Shaping a nanobody against a Longimicrobium nucleotidyltransferase

A histidine, able both to hydrogen-bond and to pack with its ring, sits on a helix at the heart of this site, with an aspartate one turn back and a glycine one turn ahead. The target is a nucleotidyltransferase family protein from Longimicrobium sp., and the binder is a 118-residue nanobody. None of these binders has been made or tested, and every structure and binding effect is a prediction.

Target sequence: MIVGIVLAAGLSRRMGEPKAFLRAGEGTFLDRVVHALGAACDRVIVVTGPDDQPAAHDIREAATRLGASVAINPDRGSPQLRSLQAGLAAVPPETRAVIACPVDIPDVTPDLALQLARVFSESGAPVVLPSRAGKHGHPVLFARSVFAELARTDLPEGARTVVHAHLGELREVPVDALPADVDTPADYRRWREAACPSG

Starting nanobody: QVQLVEYGGGSVQAGGYLRLSCVASGSFSSIIIMGWYRQAPGKERELVASILVNGYTYYADSVKGRFTISRDNAKNTVYLQMNSLKPEDTAVYYCAAKRFRGDPRYYWGQGTQVTVSS

Predicted structure:
Amino acid sequence: MIVGIVLAAGLSRRMGEPKAFLRAGEGTFLDRVVHALGAACDRVIVVTGPDDQPAAHDIREAATRLGASVAINPDRGSPQLRSLQAGLAAVPPETRAVIACPVDIPDVTPDLALQLARVFSESGAPVVLPSRAGKHGHPVLFARSVFAELARTDLPEGARTVVHAHLGELREVPVDALPADVDTPADYRRWREAACPSG
Amino acid sequence: QVQLVEYGGGSVQAGGYLRLSCVASGSFSSIIIMGWYRQAPGKERELVASILVNGYTYYADSVKGRFTISRDNAKNTVYLQMNSLKPEDTAVYYCAAKRFRGDPRYYWGQGTQVTVSS
């Protein structure tokens, strides 16, 4: 069993509106990321903020309509690792790996997620991720063998600390371009112009 | 449980068009993703297009702008309109469906041959 984890608990302070609901063609960022992970995973969990966080209720409702389940990061404003840990705590006990992706990475595709899952199934690698020109990106597949490491409280670079501990064992999926995050209105305008230059 | 049957394959000349359909039967509440994969001889099966329950679509770069996927939830049917066909589109096309509740595995059709001659 492979479980998708969508990280959607961010406050979106720089954007001024919930990043999960930004338009990406005919759908939203949430639609894109759930679709991409859903293609490769047996379950998708969307991690949201607590009930008193703006948009958290709306994101949970949208995730439920997409057939995803919901986990809550109770720590409003906490680092993204805390959301990943909330998702990991919610996976079924038979889970062999997770594919984790922030909701603000709209260029993630079903094909990329399927490639990560295939490489894991063939290699059993502890970490599988896309690479380009010596850089690593999202989504990231984490095997069950690293779940205890990801659950630690002393990870100075978050999940990246675990990735760096496994550089000799990880497997890369070469890509033409790493899926980029969209964090600000300027990022969103640039992303829209690059993704659809004629319309 | 869920059975998928493809229709509409066949032979056509380059530049032509075909419309594939896939009818899902059986217990299919909560089908979240439907889509089309293809496999050419000697190649791996590849995703062509997929559609979420809410209508959101994805297309492989090789078919974007030429193929259109659509879904009729009332008929439990997914369609692939294939325009401007090229010899490179020659493959067996498989319908696929996925649900997150119950059995989360992909359900596959038996496939339908599409042949595009130059």
């Amino acid at each position: 069993m492979i479980v998708g984890i969508v990280l959607a608990a961010g406050l979106s302070r720089r954007m001024g509106e919930p990043k999960a609901f930004l338009r990406a063609g005919e759908g939203t960022f949430l639609d894109r990321v759930v679709h991409a992970l859903g293609a490769a995973c047996d379950r998708v969990i969307v991690v949201t903020g607590p009930d008193d966080q703006p948009a958290a209720h709306d994101i949970r409702e949208a995730a439920t309509r997409l057939g995803a389940s919901v986990a809550i990061n109770p720590d409003r404003g906490s680092p993204q690792l805390r959301s990943l840990q909330a998702g990991l705590a919610a996976v079924p006990p038979e889970t062999r790996a997770v594919i984790a992706c922030p909701v603000d990475i709209p260029d993630v595709t079903p094909d990329l997620a399927l490639q990560l899952a295939r490489v894991f199934s063939e290699s059993g690698a502890p970490v599988v991720l896309p690479s380009r020109a010596g850089k690593h990106g999202h989504p990231v597949l984490f095997a069950r063998s690293v779940f205890a490491e990801l659950a630690r409280t002393d990870l100075p670079e978050g999940a990246r600390t675990v990735v760096h501990a496994h550089l000799g064992e990880l497997r890369e999926v070469p890509v033409d371009a790493l899926p980029a995050d969209v964090d600000t209105p300027a990022d969103y305008r640039r992303w829209r112009e690059a993704a659809c230059p004629s319309g | 449980q869920v059975q998928l049957v493809e229709y509409g394959g066949g032979s056509v000349q380059a530049g032509g068009y075909l419309r594939l359909s896939c009818v899902a039967s059986g217990s299919f509440s909560s089908i979240i993703i439907m889509g089309w994969y293809r496999q050419a001889p000697g190649k791996e099966r590849e995703l062509v297009a997929s559609i979420l329950v809410n209508g959101y679509t994805y297309y492989a770069d090789s078919v974007k702008g030429r193929f259109t996927i659509s879904r009729d939830n009332a008929k439990n049917t997914v369609y692939l309109q294939m325009n401007s066909l090229k010899p490179e589109d020659t493959a067996v096309y498989y319908c696929a469906a996925k649900r997150f509740r119950g059995d989360p595995r992909y359900y596959w059709g038996q496939g339908t041959q599409v042949t595009v001659s130059s």

Numbering runs sequentially along each chain rather than following an antibody scheme. The nanobody's three binding loops, CDR1, CDR2 and CDR3, all touch the target. Every swap is in the nanobody, and each mutant is built from and compared with the best design so far.

1. The CDR2 swap p.Tyr56Thr is predicted to bind far better and is kept. Tyrosine lay against the target's Arg32 and His35 and hydrogen-bonded to Arg32, while threonine only grazes these two, Gly27 and Asp31. Lost contacts do not explain a gain, though the large ring may have hindered the seating of the rest of the loop.

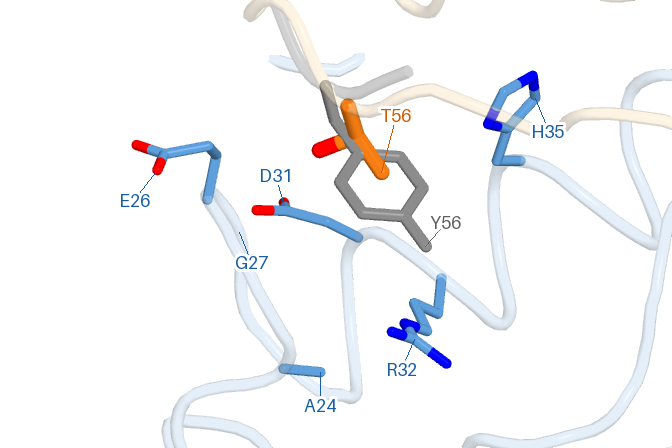
Position 56 in p.Tyr56Thr near the target's Asp31, Arg32 and His35, with the old side chain gray, the new one orange and target residues blue. Only one of the repeated predictions is pictured each time, with dashes for its possible hydrogen bonds; only those that persist from model to model count as bonds in the text.

2. With p.Asn54Phe/p.Tyr58Ala, both in CDR2, predicted affinity is far lower. Asn54 hydrogen-bonded to the target's Asp31, and Tyr58 rested on its Thr109, Pro110 and Asp111. Phenylalanine cannot make that bond and alanine has little surface to offer, so either could be responsible. The mutant has no dependable pose and is dropped.

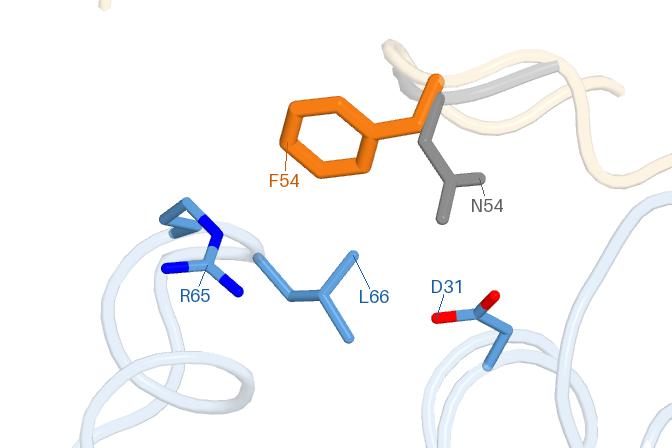
The p.Asn54Phe swap, laid onto the earlier pose, near the target's Asp31, Arg65 and Leu66.

3. The pair p.Thr56Glu/p.Phe100Ser scores far below the best design so far and is discarded. The model cannot place it reliably. Glutamate would bring a negative charge near the target's Asp31, while serine in CDR3 gives up the ring that covered the target's Val34, Gly38, Val44 and Gly67. Both are plausible costs.

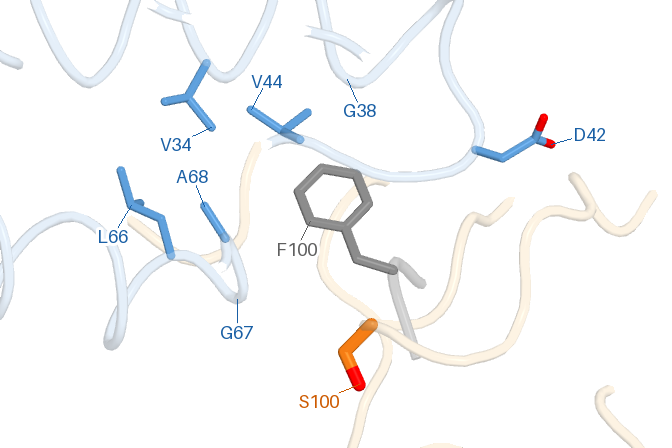
The p.Phe100Ser swap, laid onto the earlier pose, near the target's Val34, Gly38, Val44 and Gly67.

4. For p.Val53Gly/p.Phe100Leu the predicted effect is positive, and both swaps carry forward. CDR2's Val53 only brushed the target's Leu66, and glycine makes no lasting contact. Leu100 lets go of the target's Val34 but still covers Gly38, Val44 and Gly67, while the nanobody's Arg101 now packs against Gly67 and hydrogen-bonds to the Ala68 backbone. A smaller hydrophobic residue may let CDR3 settle, or glycine may relax CDR2.

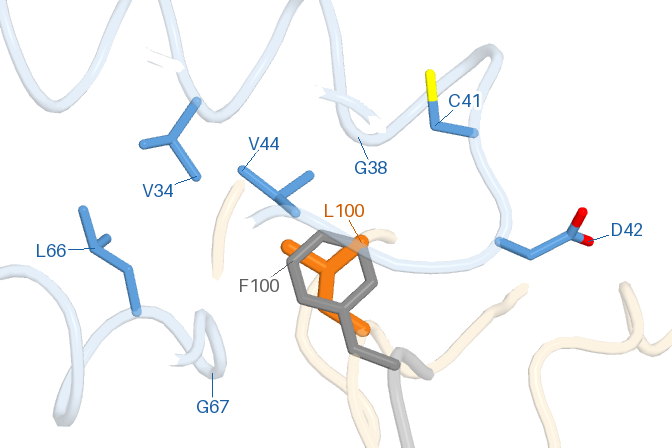
The p.Phe100Leu swap beside the target's Val34, Gly38, Val44 and Gly67.

5. In CDR1, p.Ile33Leu makes the nanobody far less likely to bind, by the model, and is not kept. Leucine retains isoleucine's contacts with the target's His35 and Gly38 and adds Ala39. Meanwhile the nanobody's Leu100 trades its packing on the target's Val44 for a backbone-to-backbone hydrogen bond there. CDR3 may be displaced, but the contacts hardly explain so large a drop.

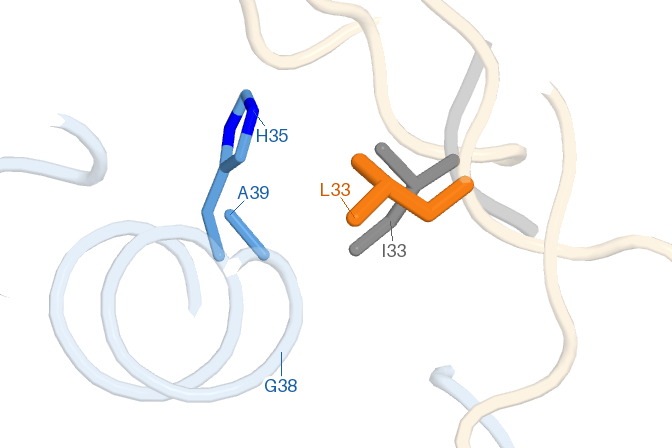
The p.Ile33Leu swap beside the target's His35, Gly38 and Ala39.

6. The mutant p.Ile32Leu/p.Thr56Asp is predicted to bind far worse and is set aside. Previously CDR1's Ile32 leaned on the target's Leu66, and Thr56 had settled against Asp31; now the pose is uncertain. Repulsion between two aspartates is a reasonable guess, echoing the earlier glutamate, but neither acid is tested alone.

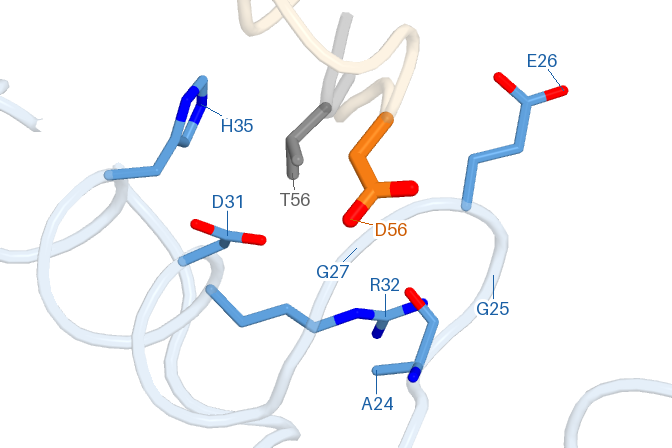
The p.Thr56Asp swap near the target's Glu26, Asp31, Arg32 and His35.

7. Predicted affinity falls sharply with p.Ile51Asn/p.Leu100Tyr, which yields no trustworthy pose and is dropped. CDR2's Ile51 scarcely met the target's His35, and since it typically faces the nanobody's core, a polar replacement could unsettle the loop. Tyrosine adds bulk and a hydroxyl where Leu100 fitted against the target's Gly38, Val44 and Gly67.

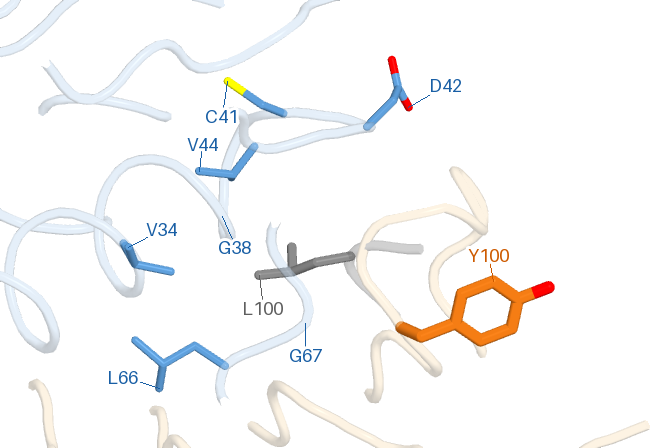
The p.Leu100Tyr swap, laid onto the earlier pose, near the target's Gly38, Val44 and Gly67.

8. The combination p.Ser50Asn/p.Arg101Tyr has a strongly negative predicted effect and is discarded. CDR2's Ser50 hydrogen-bonded to the target's His35, and CDR3's Arg101 engaged Gly67 and the Ala68 backbone. Asparagine may be too long to reproduce serine's bond, but without a reliable pose the two swaps cannot be told apart.

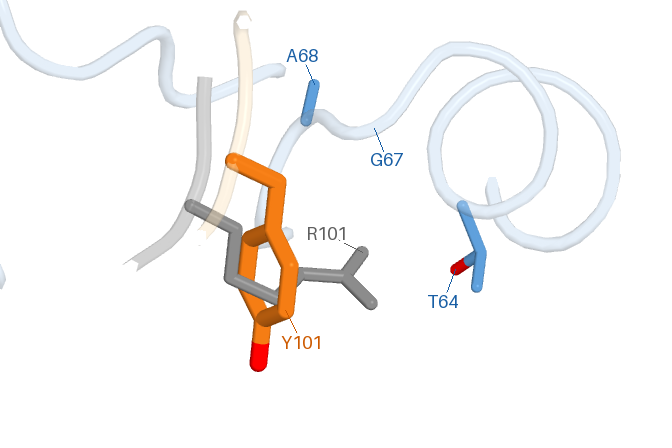
The p.Arg101Tyr swap near the target's Thr64, Gly67 and Ala68.

9. The double mutant p.Ile32Phe/p.Asn54Phe scores below the best design so far and is not kept. Phe32 maintains the contact with the target's Leu66 and adds Gly67. Phe54 loses the hydrogen bond to the target's Asp31 and only skims Arg65, and the nanobody's Leu100 slips off Val44. These losses could outweigh the extra packing.

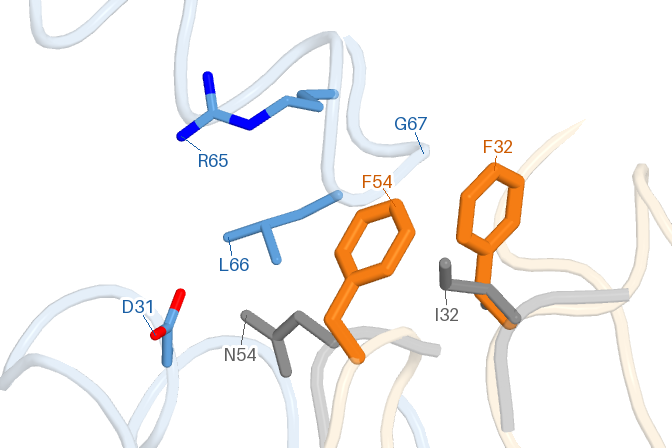
The p.Ile32Phe/p.Asn54Phe swaps near the target's Asp31, Arg65, Leu66 and Gly67.

10. By the model, p.Leu52Phe/p.Gly102Ala is much less likely to bind, and it is dropped with its pose unresolved. CDR2's Leu52 sat against the target's Asp31 and His35, where a ring may not fit. Gly102 used its backbone to hydrogen-bond to the target's Arg43, and even a methyl group could restrict that CDR3 conformation.

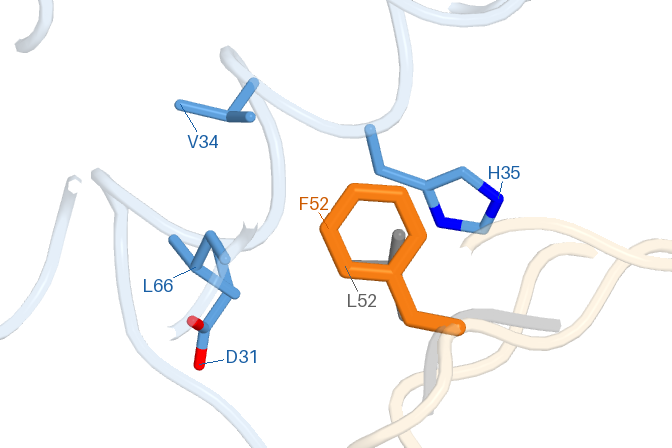
The p.Leu52Phe swap near the target's Asp31, Val34, His35 and Leu66.

11. With p.Thr56Phe/p.Leu100Phe, the nanobody is predicted to bind far worse, so both swaps are discarded. Phe56 spreads beyond the target's Asp31 onto Gly27, Arg32 and His35, and Phe100 covers the same residues as leucine. Elsewhere, the nanobody's Tyr58 leaves the target's Asp111, its Arg101 stops packing on Gly67, and its Lys98 exchanges a hydrogen bond to the Gly38 backbone for simple packing. The added bulk seems to cost neighbouring contacts.

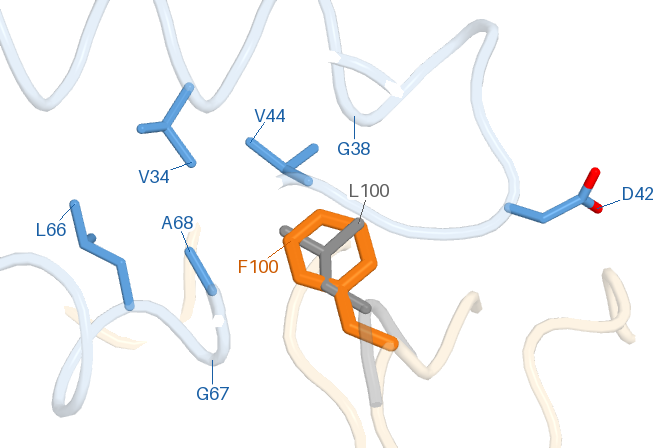
The p.Leu100Phe swap beside the target's Val34, Gly38, Val44 and Gly67.

12. The pair p.Ile33Met/p.Ser50Asp scores far below the best design so far and is set aside, lacking a credible pose. Both original residues met the target's His35, Ile33 by packing that extended to Gly38 and Ser50 by a hydrogen bond. A longer chain or a partly buried charge could each disturb this close fit.

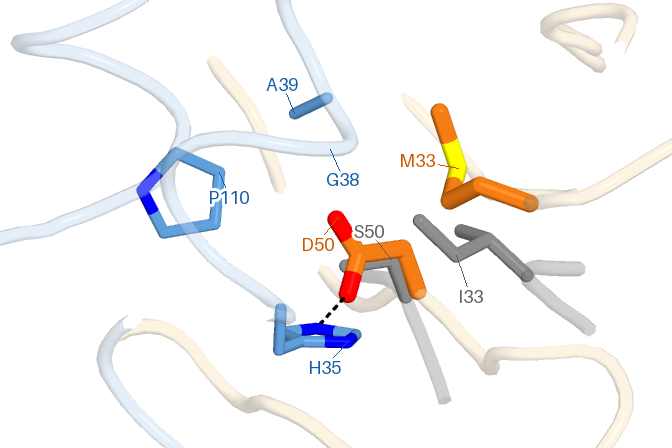
The p.Ile33Met/p.Ser50Asp swaps near the target's His35, Gly38, Ala39 and Pro110.

13. Predicted affinity is higher for p.Ile32Phe/p.Arg101Gln, which becomes the best design so far. Position 32 moves from the target's Leu66 onto Val34, His35 and Gly38, where glycine's lack of a side chain leaves room for a ring. Gln101 gives up arginine's bond to the target's Ala68 and barely reaches Gly67. The nanobody's Lys98 gains the target's Ala39, while its Ile33 loses Gly38 and its Leu52 loses Asp31. The ring's new seat is an attractive explanation, though glutamine may contribute.

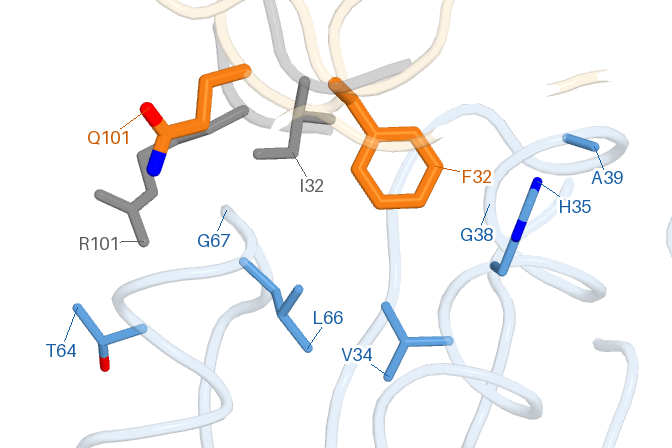
The p.Ile32Phe/p.Arg101Gln swaps near the target's Val34, His35, Gly38, Leu66 and Gly67.

14. On its own, p.Asn54Ser has a negative predicted effect and is not kept. Serine only grazes the target's Asp31 and Leu66, apparently too short to preserve asparagine's hydrogen bond to Asp31. The nanobody's framework residue Tyr37 also loses the target's Leu114. This single swap supports a real role for Asn54 in the modelled interface.

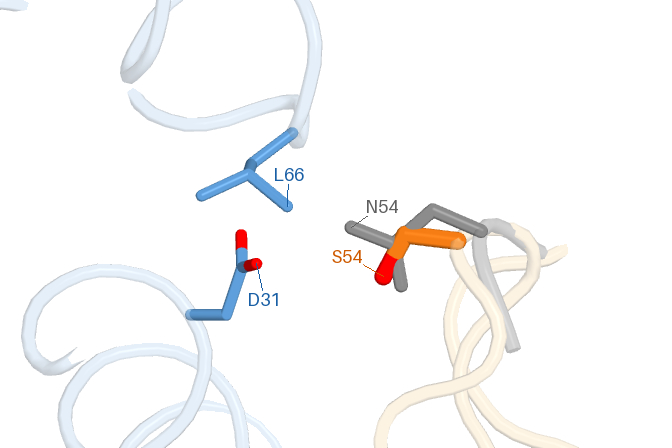
The p.Asn54Ser swap near the target's Asp31 and Leu66.

15. Restoring two starting residues, p.Phe32Ile/p.Leu100Phe is predicted to bind much worse and is dropped. Position 32 retreats from the target's Val34, His35 and Gly38 to Leu66 and Gly67, while Phe100 reaches nothing that leucine did not. The nanobody's Ile33 regains the target's Gly38 and its Leu52 regains Asp31, but its Lys98 loses Ala39. The ring appears more useful at 32 than at 100.

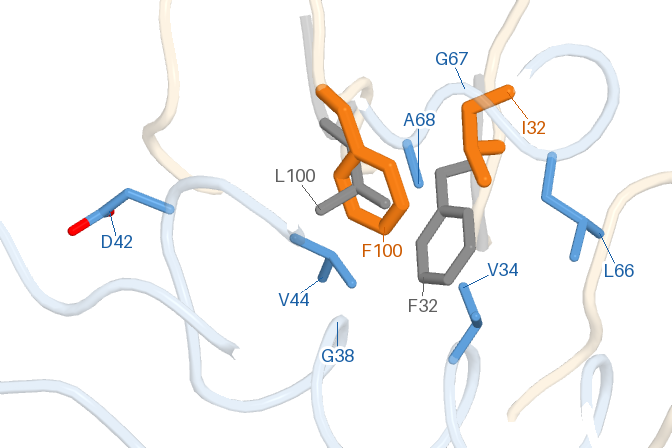
The p.Phe32Ile/p.Leu100Phe swaps with the target's Val34, Gly38, Val44, Leu66 and Gly67.

16. Predicted affinity is about the same with p.Ile33Ala, so isoleucine stays. Alanine nearly loses touch with the target's His35. The nanobody's Gln101 gains packing on the target's Gly67, while its Lys98 loses Ala39 and its Gly102 loses the bond to Arg43. With Phe32 on the helix, Ile33 seems to contribute little.

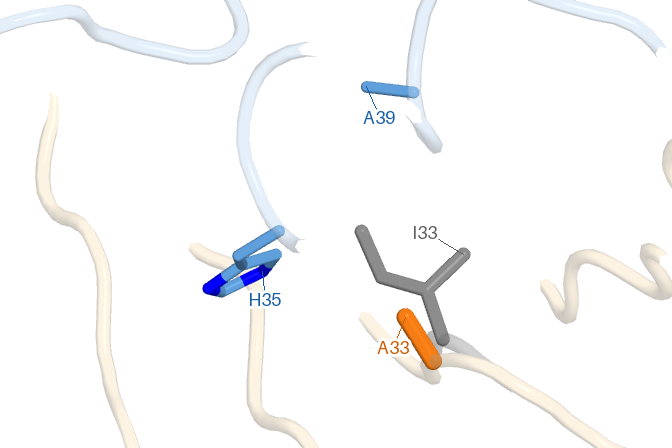
The p.Ile33Ala swap beside the target's His35 and Ala39.

17. The mutant p.Tyr58Met/p.Leu100Met is far less likely to bind, by the model, and is discarded. Met58 keeps the target's Pro110 but exchanges Thr109 for His35. Met100 matches leucine's contacts, yet the nanobody's Gly102 no longer bonds to the target's Arg43. Flexible methionines may brace these two patches less well than a ring and a branched chain.

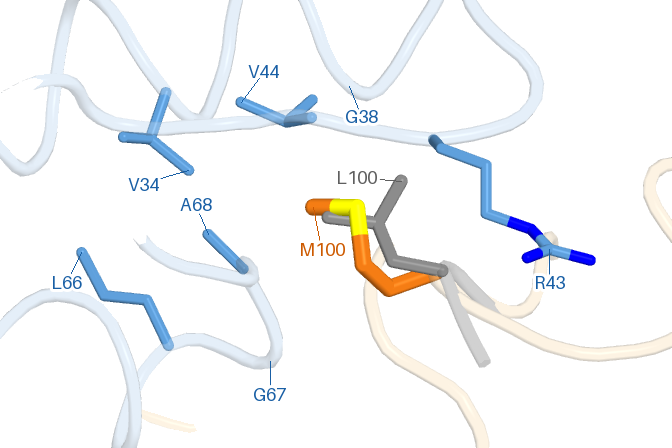
The p.Leu100Met swap beside the target's Gly38, Arg43, Val44 and Gly67.

18. Applied to the design carrying Phe32 and Gln101, p.Ile33Leu is predicted to bind better and is kept. Position 33 shifts from the target's His35 to Ala39. The same swap scored far below its parent in mutant 5, so context matters. Perhaps Phe32 now covers His35 and Gly38, freeing leucine to lie further along the helix.

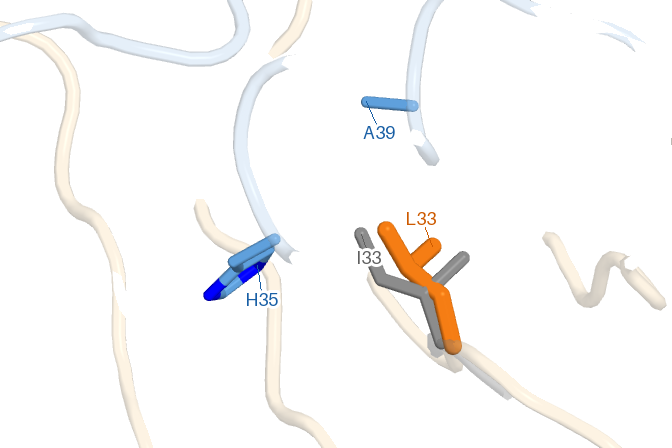
The p.Ile33Leu swap, in the Phe32 background, beside the target's His35 and Ala39.

The best design overall carries p.Ile32Phe/p.Ile33Leu/p.Val53Gly/p.Tyr56Thr/p.Phe100Leu/p.Arg101Gln. It is predicted to bind far better than the starting nanobody, and its interface is modelled with confidence.

Final nanobody: QVQLVEYGGGSVQAGGYLRLSCVASGSFSSIFLMGWYRQAPGKERELVASILGNGTTYYADSVKGRFTISRDNAKNTVYLQMNSLKPEDTAVYYCAAKRLQGDPRYYWGQGTQVTVSS

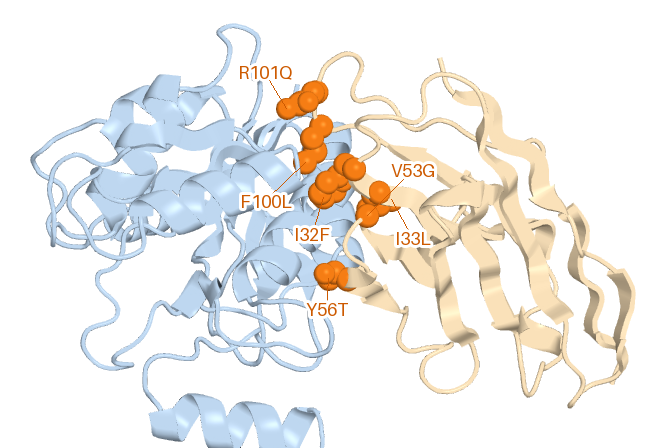
The whole final complex, with the target pale blue, the nanobody pale orange and side chains that differ from the start as orange spheres.

The predictions favor close coverage of the target's helix from Asp31 to Ala39. On the nanobody, that means an aromatic ring at 32 over Val34, His35 and Gly38 and, in that setting, leucine at 33 against Ala39. CDR2 supplies Ser50 and Leu52 for the target's His35, an asparagine at 54 to hydrogen-bond to Asp31, and a small neutral threonine at 56.

On either side, the favored design places the nanobody's Leu100 on the target's Gly38, Val44 and Gly67, its Tyr58 on Thr109 and Pro110, and its framework Leu47 on Pro110 and Leu114. In CDR3, Lys98 and Tyr106 hydrogen-bond to the target backbone at Cys41 and Ala39, and the Gly102 backbone bonds to Arg43.

The predictions disfavor rings or acids at nanobody position 56, departures from leucine at 100, and replacing Ser50, Asn54 or Tyr58, although most of that evidence comes from paired swaps. They reward side chains that fit alongside their neighbours more than side chains that simply touch more of the target.